# Swapping side chains on a nanobody against UPF0235 protein EKK62_07120

The starting design is a nanobody (VHH) of 118 residues. Its target is the UPF0235 protein EKK62_07120 from Actinomycetota, or possibly one domain of it.

Starting design: QVQLQESGGGLVQPGGSLRLSCIASGRTSSIYYVGWFRQVPGKERTFVSGITLDDGITYYVNSVKGRFTISRDRAKNTVYLQMNSLKPEDTAVYYCAANDDETDKRYWGQGTQVTVSS

Target sequence: MSLTLAVHVRPGGRRDAIDGTFDGALAVRVSAPPVDGRANEAVRRLLADAFGVARSAVTIVGGHGARRKRVEIDGDEAGLRARLAELADPAG

The two are predicted to dock like this:
């Protein structure tokens, strides 16, 4: 069972963070350059922490070289989707 | 569909300077990042420096900080690497590479030789 979501990656900043939404995707900021998979590993770590799953449960399934990525998270889909809604609406 | 052309390599003495250029042509509107990599025979290409094209965020490997400066000229579709205080350890083939949001691919130039020798 899994949740699939779109993520938009913004480079730069002092720390990695989830930063609301952008163009229908969960917006994330990573300080790592988009080189040798470093940005992708930072995204996987950040999402694993935010969703409360192991990093191995987070897989980038599309957009490995692009700023907009498609990510699959293994786990209880209903729970993951509820968590996504919380992350996507930081005011709520 | 994106072509990259490096220039500016050559032979220089230790302590010297070179300026590399990477000119992008073709479908360049979705390129968001350009990096410089270098390769010594028998080893993999390694990252040197990179820049985001929209907001100009720069990255450097530690061994070149303070000696190399990356910059961009959006009007000319060109990224530059100013290399100062060159050392024999900087000898390599230098490649530029561009990351493309639309194709999800990285495009590479053909490389330019930099040789630092007395």
């Amino acid at each position: 069972m899994s949740l699939t979501l779109a993520v938009h990656v913004r480079p730069g900043g002092r720390r990695d963070a989830i930063d609301g939404t952008f163009d229908g995707a969960l917006a994330v900021r990573v300080s790592a350059p988009p080189v040798d998979g470093r940005a992708n590993e930072a995204v996987r770590r950040l999402l694993a922490d935010a969703f409360g799953v192991a990093r191995s449960a987070v897989t980038i399934v599309g957009g490995h070289g692009a700023r907009r990525k498609r990510v699959e998270i293994d786990g209880d889909e209903a729970g993951l989707r509820a968590r996504l809604a919380e992350l996507a609406d930081p005011a709520g | 569909q994106v072509q990259l052309q490096e220039s500016g390599g050559g032979l220089v003495q230790p302590g010297g300077s070179l300026r590399l250029s990477c000119i992008a042509s073709g479908r360049t509107s979705s390129i968001y990042y350009v990096g410089w990599f270098r390769q010594v025979p028998g080893k993999e290409r390694t990252f040197v420096s990179g820049i985001t094209l929209d907001d100009g965020i720069t990255y450097y490997v530690n061994s070149v900080k303070g000696r190399f400066t990356i910059s961009r000229d959006r009007a000319k579709n060109t990224v530059y690497l100013q290399m100062n205080s060159l050392k024999p350890e900087d000898t390599a083939v230098y490649y530029c590479a561009a990351n493309d949001d639309e194709t999800d691919k990285r495009y590479w130039g053909q490389g330019t030789q930099v040789t630092v020798s007395s």

Every structure and outcome here comes from prediction, and none is measured. Numbering runs sequentially along each chain and follows no antibody scheme. Residues belong to the nanobody unless marked as the target's.

The nanobody sits across several target loops. Tyr33 of CDR1 lies against target Pro34 and Val35, and framework residues Phe37 and Phe47 also meet that valine. In CDR2, Thr52 touches target Pro11 and Tyr59 touches target Pro33. Asn99 and Arg106 of CDR3 hydrogen-bond to the backbone of target Pro34. Along the target loop from Gly63 to Arg67, Tyr32, Asp101 and Asp104 bond to the backbone, while Asp54 and Asp101 form salt bridges with the arginine.

## 1. Glycine in place of Tyr59

This swap removes the CDR2 side chain that rests on target Pro33. The mutant ranks far lower than the starting design and cannot be placed reliably on the target. Glycine offers the proline no side-chain surface and loosens the backbone, either of which could explain the drop.

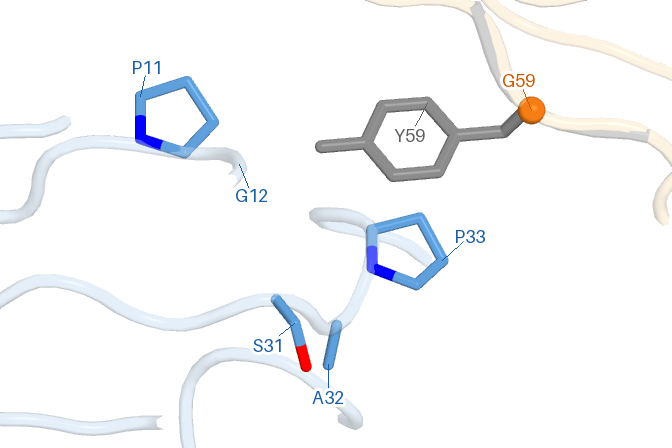
Glycine (orange) in place of Tyr59 (gray), laid onto the earlier design's pose, with target Pro11, Gly12 and Ser31 to Pro33 in blue. Each close-up shows one of several predicted models, with close polar atoms joined by dashes; the discussion ignores those that don't recur across predictions.

## 2. Tryptophan in place of Asp54

Asp54 in CDR2 forms a salt bridge with target Arg67. With tryptophan there, the modelled interaction gets much weaker than in the starting design. No dependable pose emerges, plausibly because a bulky, neutral ring is a poor substitute for a small acid beside a positive charge.

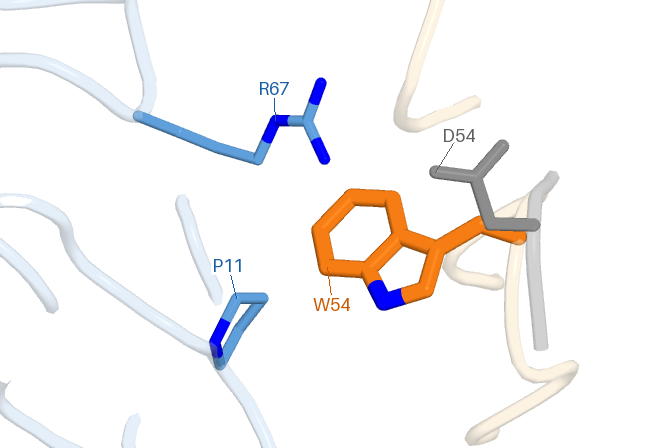
Tryptophan in place of Asp54, with target Pro11 and Arg67.

## 3. Lysine in place of Arg106

Arg106 in CDR3 hydrogen-bonds to the backbone of target Pro34. The lysine mutant scores above the starting design and becomes the current lead. Lys106 keeps the positive charge but loses the bond and only grazes the proline. The contacts do not explain the gain, though a slimmer side chain may be easier to accommodate.

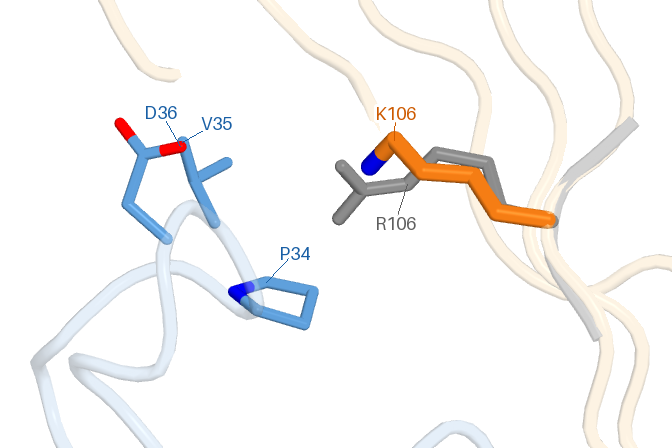
Lysine in place of Arg106, with target Pro34, Val35 and Asp36.

## 4. Threonine in place of Tyr32

In the current lead, Tyr32 of CDR1 lies against target Pro34, Gly65, Ala66 and Arg67, and bonds to the glycine's backbone. Threonine ranks far worse. The prediction settles on no trustworthy arrangement. Threonine has a hydroxyl too, but is probably too short to span the two target loops that tyrosine reaches.

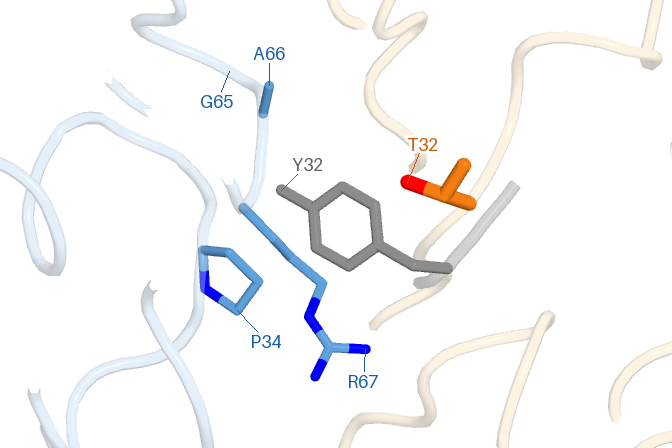
Threonine in place of Tyr32, with target Pro34 and Gly65 to Arg67.

## 5. Glutamate in place of Asp100

Asp100 in CDR3 makes only glancing contact with target Gly65 and Ala66. The longer acid scores below the current lead. Glu100 skims the same residues, so the contacts offer no explanation; the cost may lie in the shape of CDR3 itself.

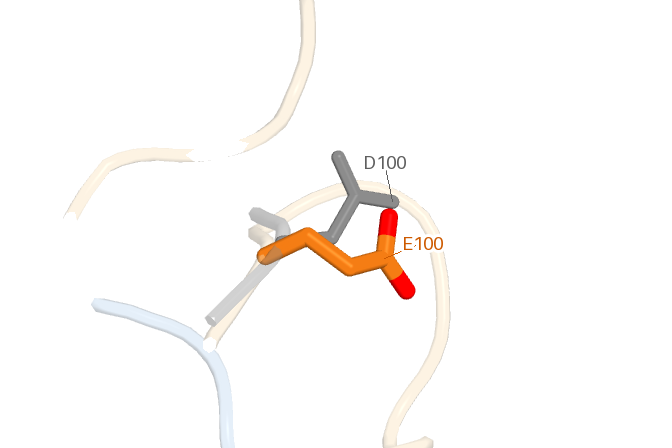
Glutamate in place of Asp100, with no target residue near enough to draw.

## 6. Aspartate in place of Asn99

Asn99 in CDR3 hydrogen-bonds to the backbone of target Pro34. Turning its amide into an acid makes the modelled interaction weaker than the current lead's. Asp99 loses the bond and merely brushes target Pro34 and Gly65. A proline's backbone can only accept hydrogen bonds, so the likely problem is that aspartate's side chain has no donor.

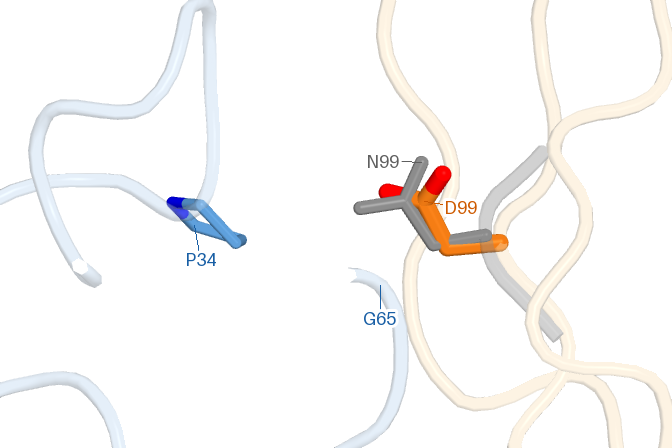
Aspartate in place of Asn99, with target Pro34 and Gly65.

## 7. Leucine in place of Tyr32

An aliphatic side chain replaces the CDR1 ring that spans target Pro34 and Gly65 to Arg67. This mutant ranks far below the current lead.

Leu32 touches only target Arg67 and makes no backbone bond. Elsewhere, Asn99 shifts its hydrogen bond from target Pro34 to target Gly65, Tyr59 picks up target Pro34, and Asp101 loses its salt bridge. Hydrophobicity alone seems insufficient, and the tyrosine may help keep its neighbours aligned.

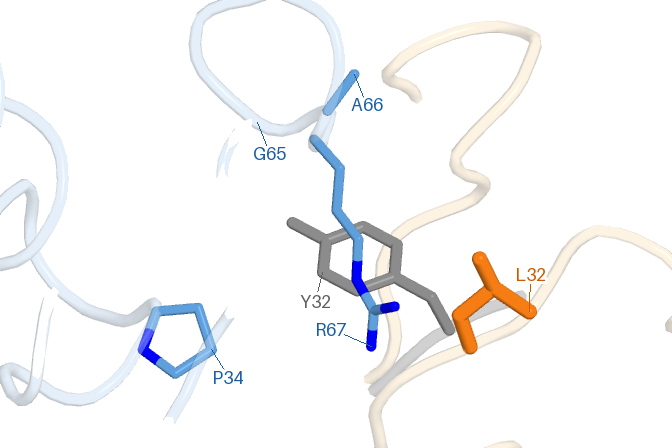
Leucine in place of Tyr32, with target Pro34 and Gly65 to Arg67.

## 8. Phenylalanine in place of Asp101

Asp101 in CDR3 rests against target Arg67, bonds to its backbone and pairs with its charge. Phenylalanine scores far below the current lead, and its position on the target is uncertain. A nonpolar ring can supply neither polar interaction, which probably accounts for the loss, along with its extra bulk.

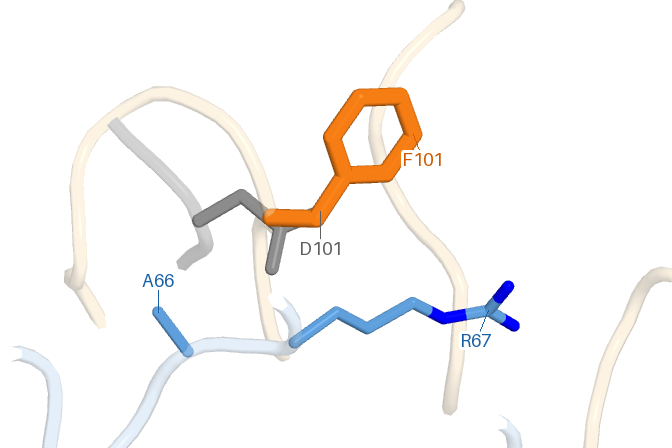
Phenylalanine in place of Asp101, with target Ala66 and Arg67.

## 9. Glutamate in place of Asp101

The same CDR3 partner of target Arg67 now keeps its charge and grows by one methylene. Relative to the current lead, the modelled interaction gets much weaker. Yet Glu101 retains the salt bridge, backbone bond and packing, and also reaches target Ala66. These contacts leave the result unexplained; perhaps the longer chain makes them only with strain.

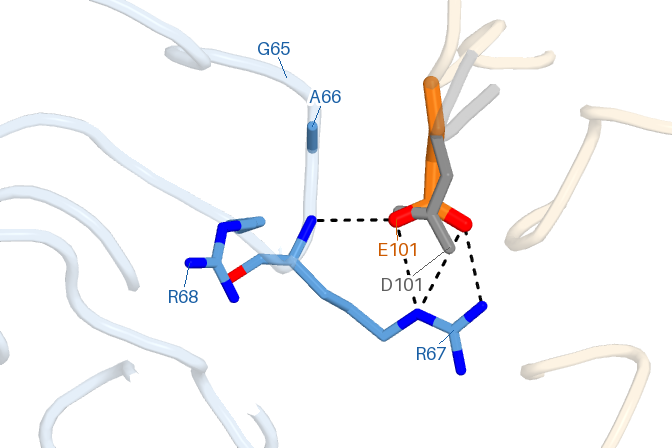
Glutamate in place of Asp101, with target Gly65 to Arg68.

## 10. Isoleucine in place of Asn99

A branched hydrocarbon replaces the CDR3 amide that bonds to the backbone of target Pro34. The mutant ranks lower than the current lead. Ile99 settles against target Gly65 without that bond. As with aspartate, the side chain lacks a donor, and the new packing apparently does not compensate.

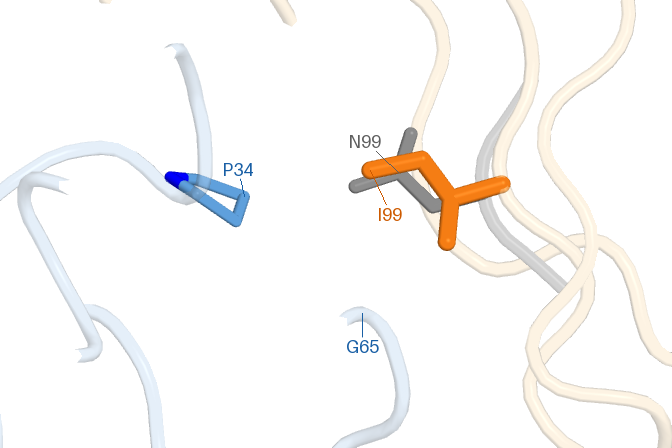
Isoleucine in place of Asn99, with target Pro34 and Gly65.

## 11. Tryptophan in place of Tyr59

Tyr59 in CDR2 contacts target Pro33. Tryptophan ranks higher, and this mutant, which also carries Lys106, becomes the current lead.

Trp59 spreads over target Pro11, Gly12, Ala32, Pro33 and Pro34, and hydrogen-bonds to the backbone of target Ser31. Aromatic faces pair well with proline rings and can lie close to glycine, so covering both loops is a likely source of the gain.

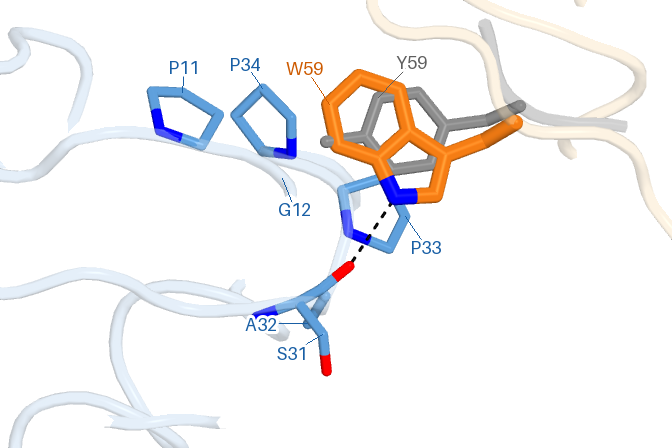
Tryptophan in place of Tyr59, with target Pro11, Gly12 and Ser31 to Pro34.

## 12. Glutamate in place of Trp59

This swap puts an acid where the CDR2 indole covers the target loops around Pro11 and Pro33. It ranks far worse than the current lead, with no reliable docking arrangement. A flexible, charged side chain presumably pays to shed water on this largely nonpolar patch and gains little packing in return.

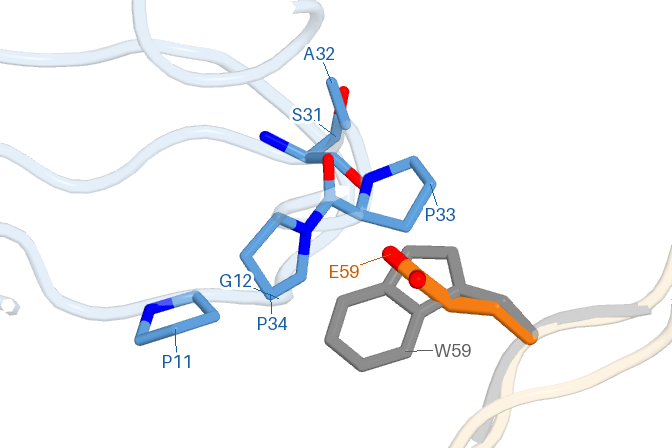
Glutamate in place of Trp59, laid onto the earlier design's pose, with target Pro11, Gly12 and Ser31 to Pro34.

## 13. Tryptophan in place of Asp54

The swap from mutant 2 returns, now alongside Lys106 and Trp59, again replacing the CDR2 acid paired with target Arg67. It scores below the current lead. Trp54 finds no consistent contact with the target, so nothing appears to make up for the missing charge. The penalty is smaller this time, possibly because the rest of the interface is steadier.

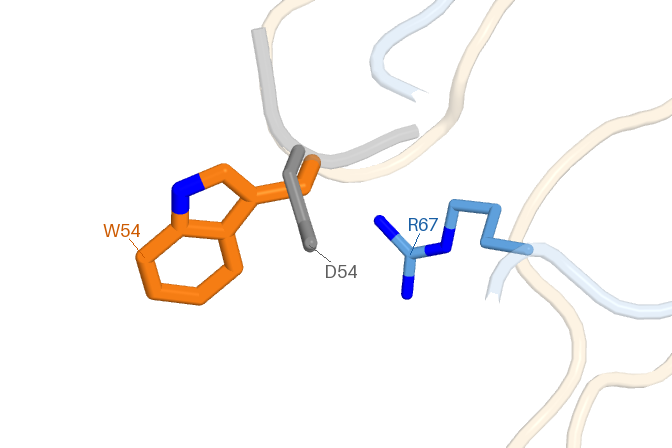
Tryptophan in place of Asp54, with target Arg67.

## 14. Isoleucine in place of Trp59

Isoleucine keeps this CDR2 position hydrophobic while removing the ring that covers target Pro11, Gly12 and Ala32 to Pro34. The modelled interaction becomes far weaker than the current lead's.

Ile59 reaches only target Gly12 and Pro33. The losses spread: Tyr33 leaves target Val35, Thr52 leaves target Pro11, and Asp104 drops its bond to target Gly63. A broad, flat side chain here seems to help seat the whole nanobody.

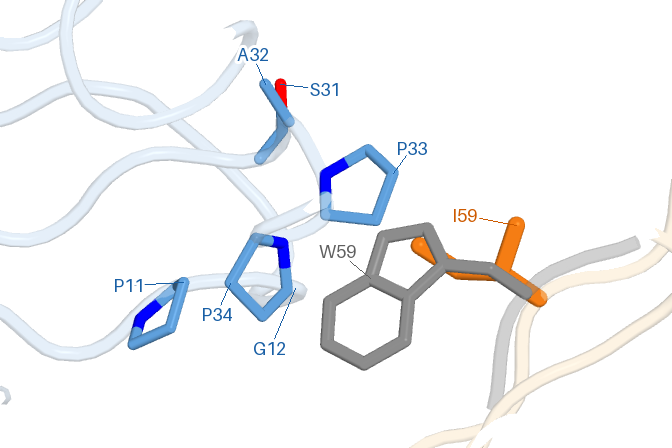
Isoleucine in place of Trp59, with target Pro11, Gly12 and Ser31 to Pro34.

## 15. Aspartate in place of Tyr32

In the current lead, Tyr32 of CDR1 bonds to the backbone of target Gly65 and lies along target Ala66 and Arg67. Aspartate ranks far lower.

Asp32 and Asp55 both form new salt bridges with target Arg67, but Asp54 loses its own, Asp101 loses its backbone bond, and Trp59 leaves target Gly12. Another acid seems mainly to reshuffle the arginine's partners while giving up the tyrosine's packing and hydrogen bond.

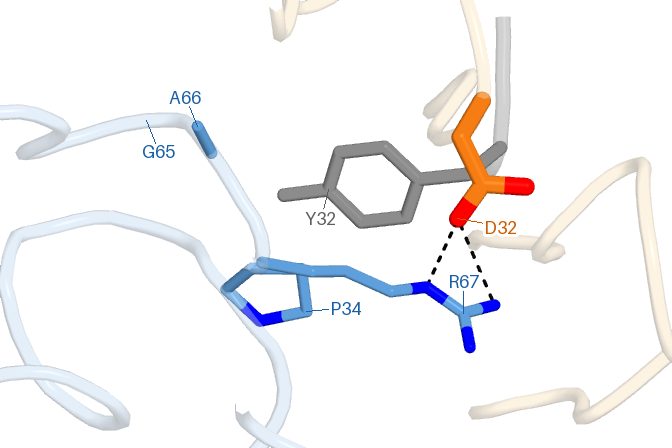
Aspartate in place of Tyr32, with target Pro34 and Gly65 to Arg67.

## 16. Leucine in place of Ile57

Ile57 in CDR2 is just within reach of target Pro11 and Gly12. Its isomer ranks worse than the current lead. Leu57 makes fuller contact with target Gly12, while Trp59 slips off target Pro34. The changed branching may disturb CDR2, although these small shifts do not establish a cause.

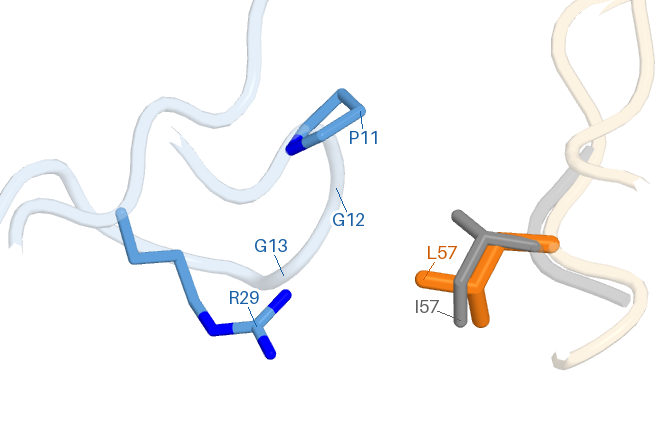
Leucine in place of Ile57, with target Pro11, Gly12, Gly13 and Arg29.

## 17. Phenylalanine in place of Tyr33

This swap takes the hydroxyl off the CDR1 ring that meets target Pro34 and Val35. The modelled interaction gets stronger, and Phe33 joins Trp59 and Lys106 in the current lead.

Phe33 keeps the same partners. Around it, Tyr32 gains target Pro34 and Phe47 gains target Pro33, while Trp59 gives up target Pro34. A wholly nonpolar ring probably suits this proline and valine surface better and may let neighbouring rings settle closer.

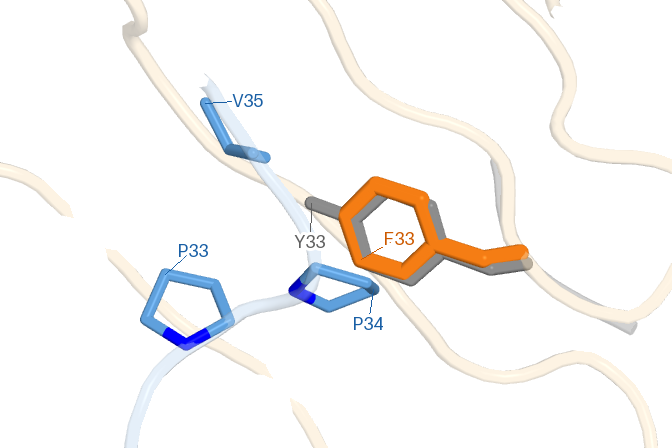
Phenylalanine in place of Tyr33, with target Pro33, Pro34 and Val35.

## 18. Glutamate in place of Asp54

Here the CDR2 acid that pairs with target Arg67 is lengthened. The mutant ranks about level with the current lead, which keeps Asp54. Glu54 only skirts the arginine, while Ile57 gains contact with target Gly12 and Asp104 with target Ala66. Those additions may offset the lost salt bridge, or a nearby negative charge may be enough.

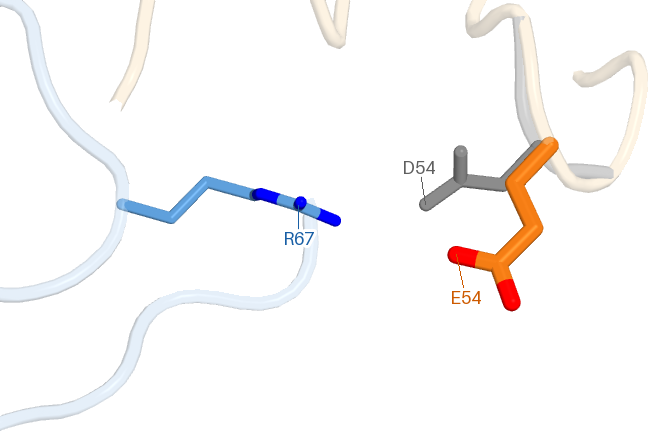
Glutamate in place of Asp54, with target Arg67.

## 19. Phenylalanine in place of Trp59

Trp59 in CDR2 now covers target Pro11, Gly12, Ala32 and Pro33, and bonds to the backbone of target Ser31. Phenylalanine scores about the same, and the current lead retains tryptophan. Phe59 still touches target Pro11, Gly12 and Pro33 but makes no hydrogen bond, suggesting that an aromatic face across both loops matters more than that bond.

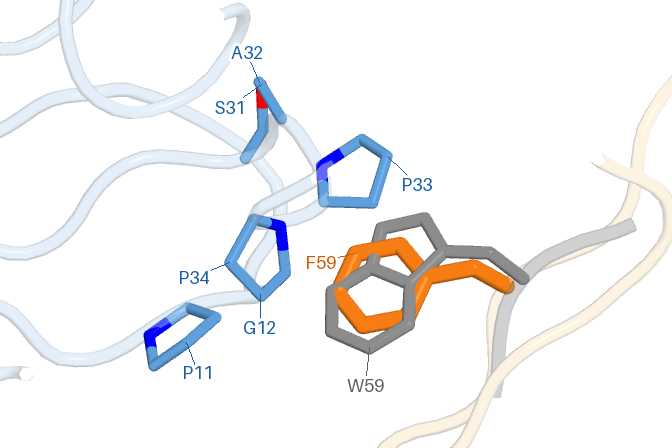
Phenylalanine in place of Trp59, with target Pro11, Gly12 and Ser31 to Pro34.

## The final design

The best design is mutant 17, with phenylalanine in place of Tyr33, tryptophan in place of Tyr59 and lysine in place of Arg106. It ranks far higher than the starting design, and its interface is predicted with confidence.

Final sequence: QVQLQESGGGLVQPGGSLRLSCIASGRTSSIYFVGWFRQVPGKERTFVSGITLDDGITWYVNSVKGRFTISRDRAKNTVYLQMNSLKPEDTAVYYCAANDDETDKKYWGQGTQVTVSS

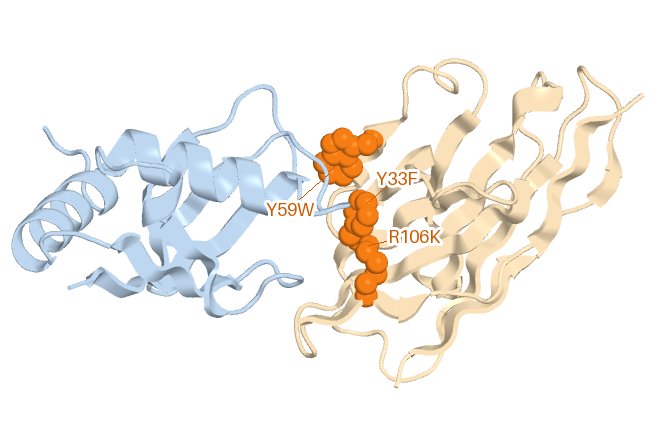
The whole final complex, with the target pale blue, the nanobody pale orange and the side chains that differ from the start as orange spheres.

## What this target wants from a binder

Over the target's prolines and its Val35, the predictions favor aromatic rings. At nanobody position 59 they prefer tryptophan or phenylalanine, which reach both target Pro11 and target Pro33. At position 33 they prefer phenylalanine to tyrosine. Phe37, Phe47 and Thr52 complete this surface, although no mutant tests them.

Along the target loop from Gly63 to Arg67, the predictions favor backbone hydrogen bonds and well-placed acids. Tyr32 and Asp101 far outrank every replacement tried, whereas position 54 accepts either aspartate or glutamate. Asp104, also untested, bonds along the same loop. Beside target Pro34, they favor asparagine's hydrogen-bond donor at position 99 and lysine over arginine at 106.

The predictions argue against removing the ring at 32 or 59, putting a bulky aromatic at 54 or 101, and giving up the donor at 99. Even conservative swaps deserve caution: glutamate at 100 or 101 and leucine at 57 all rank lower despite keeping the original chemistry.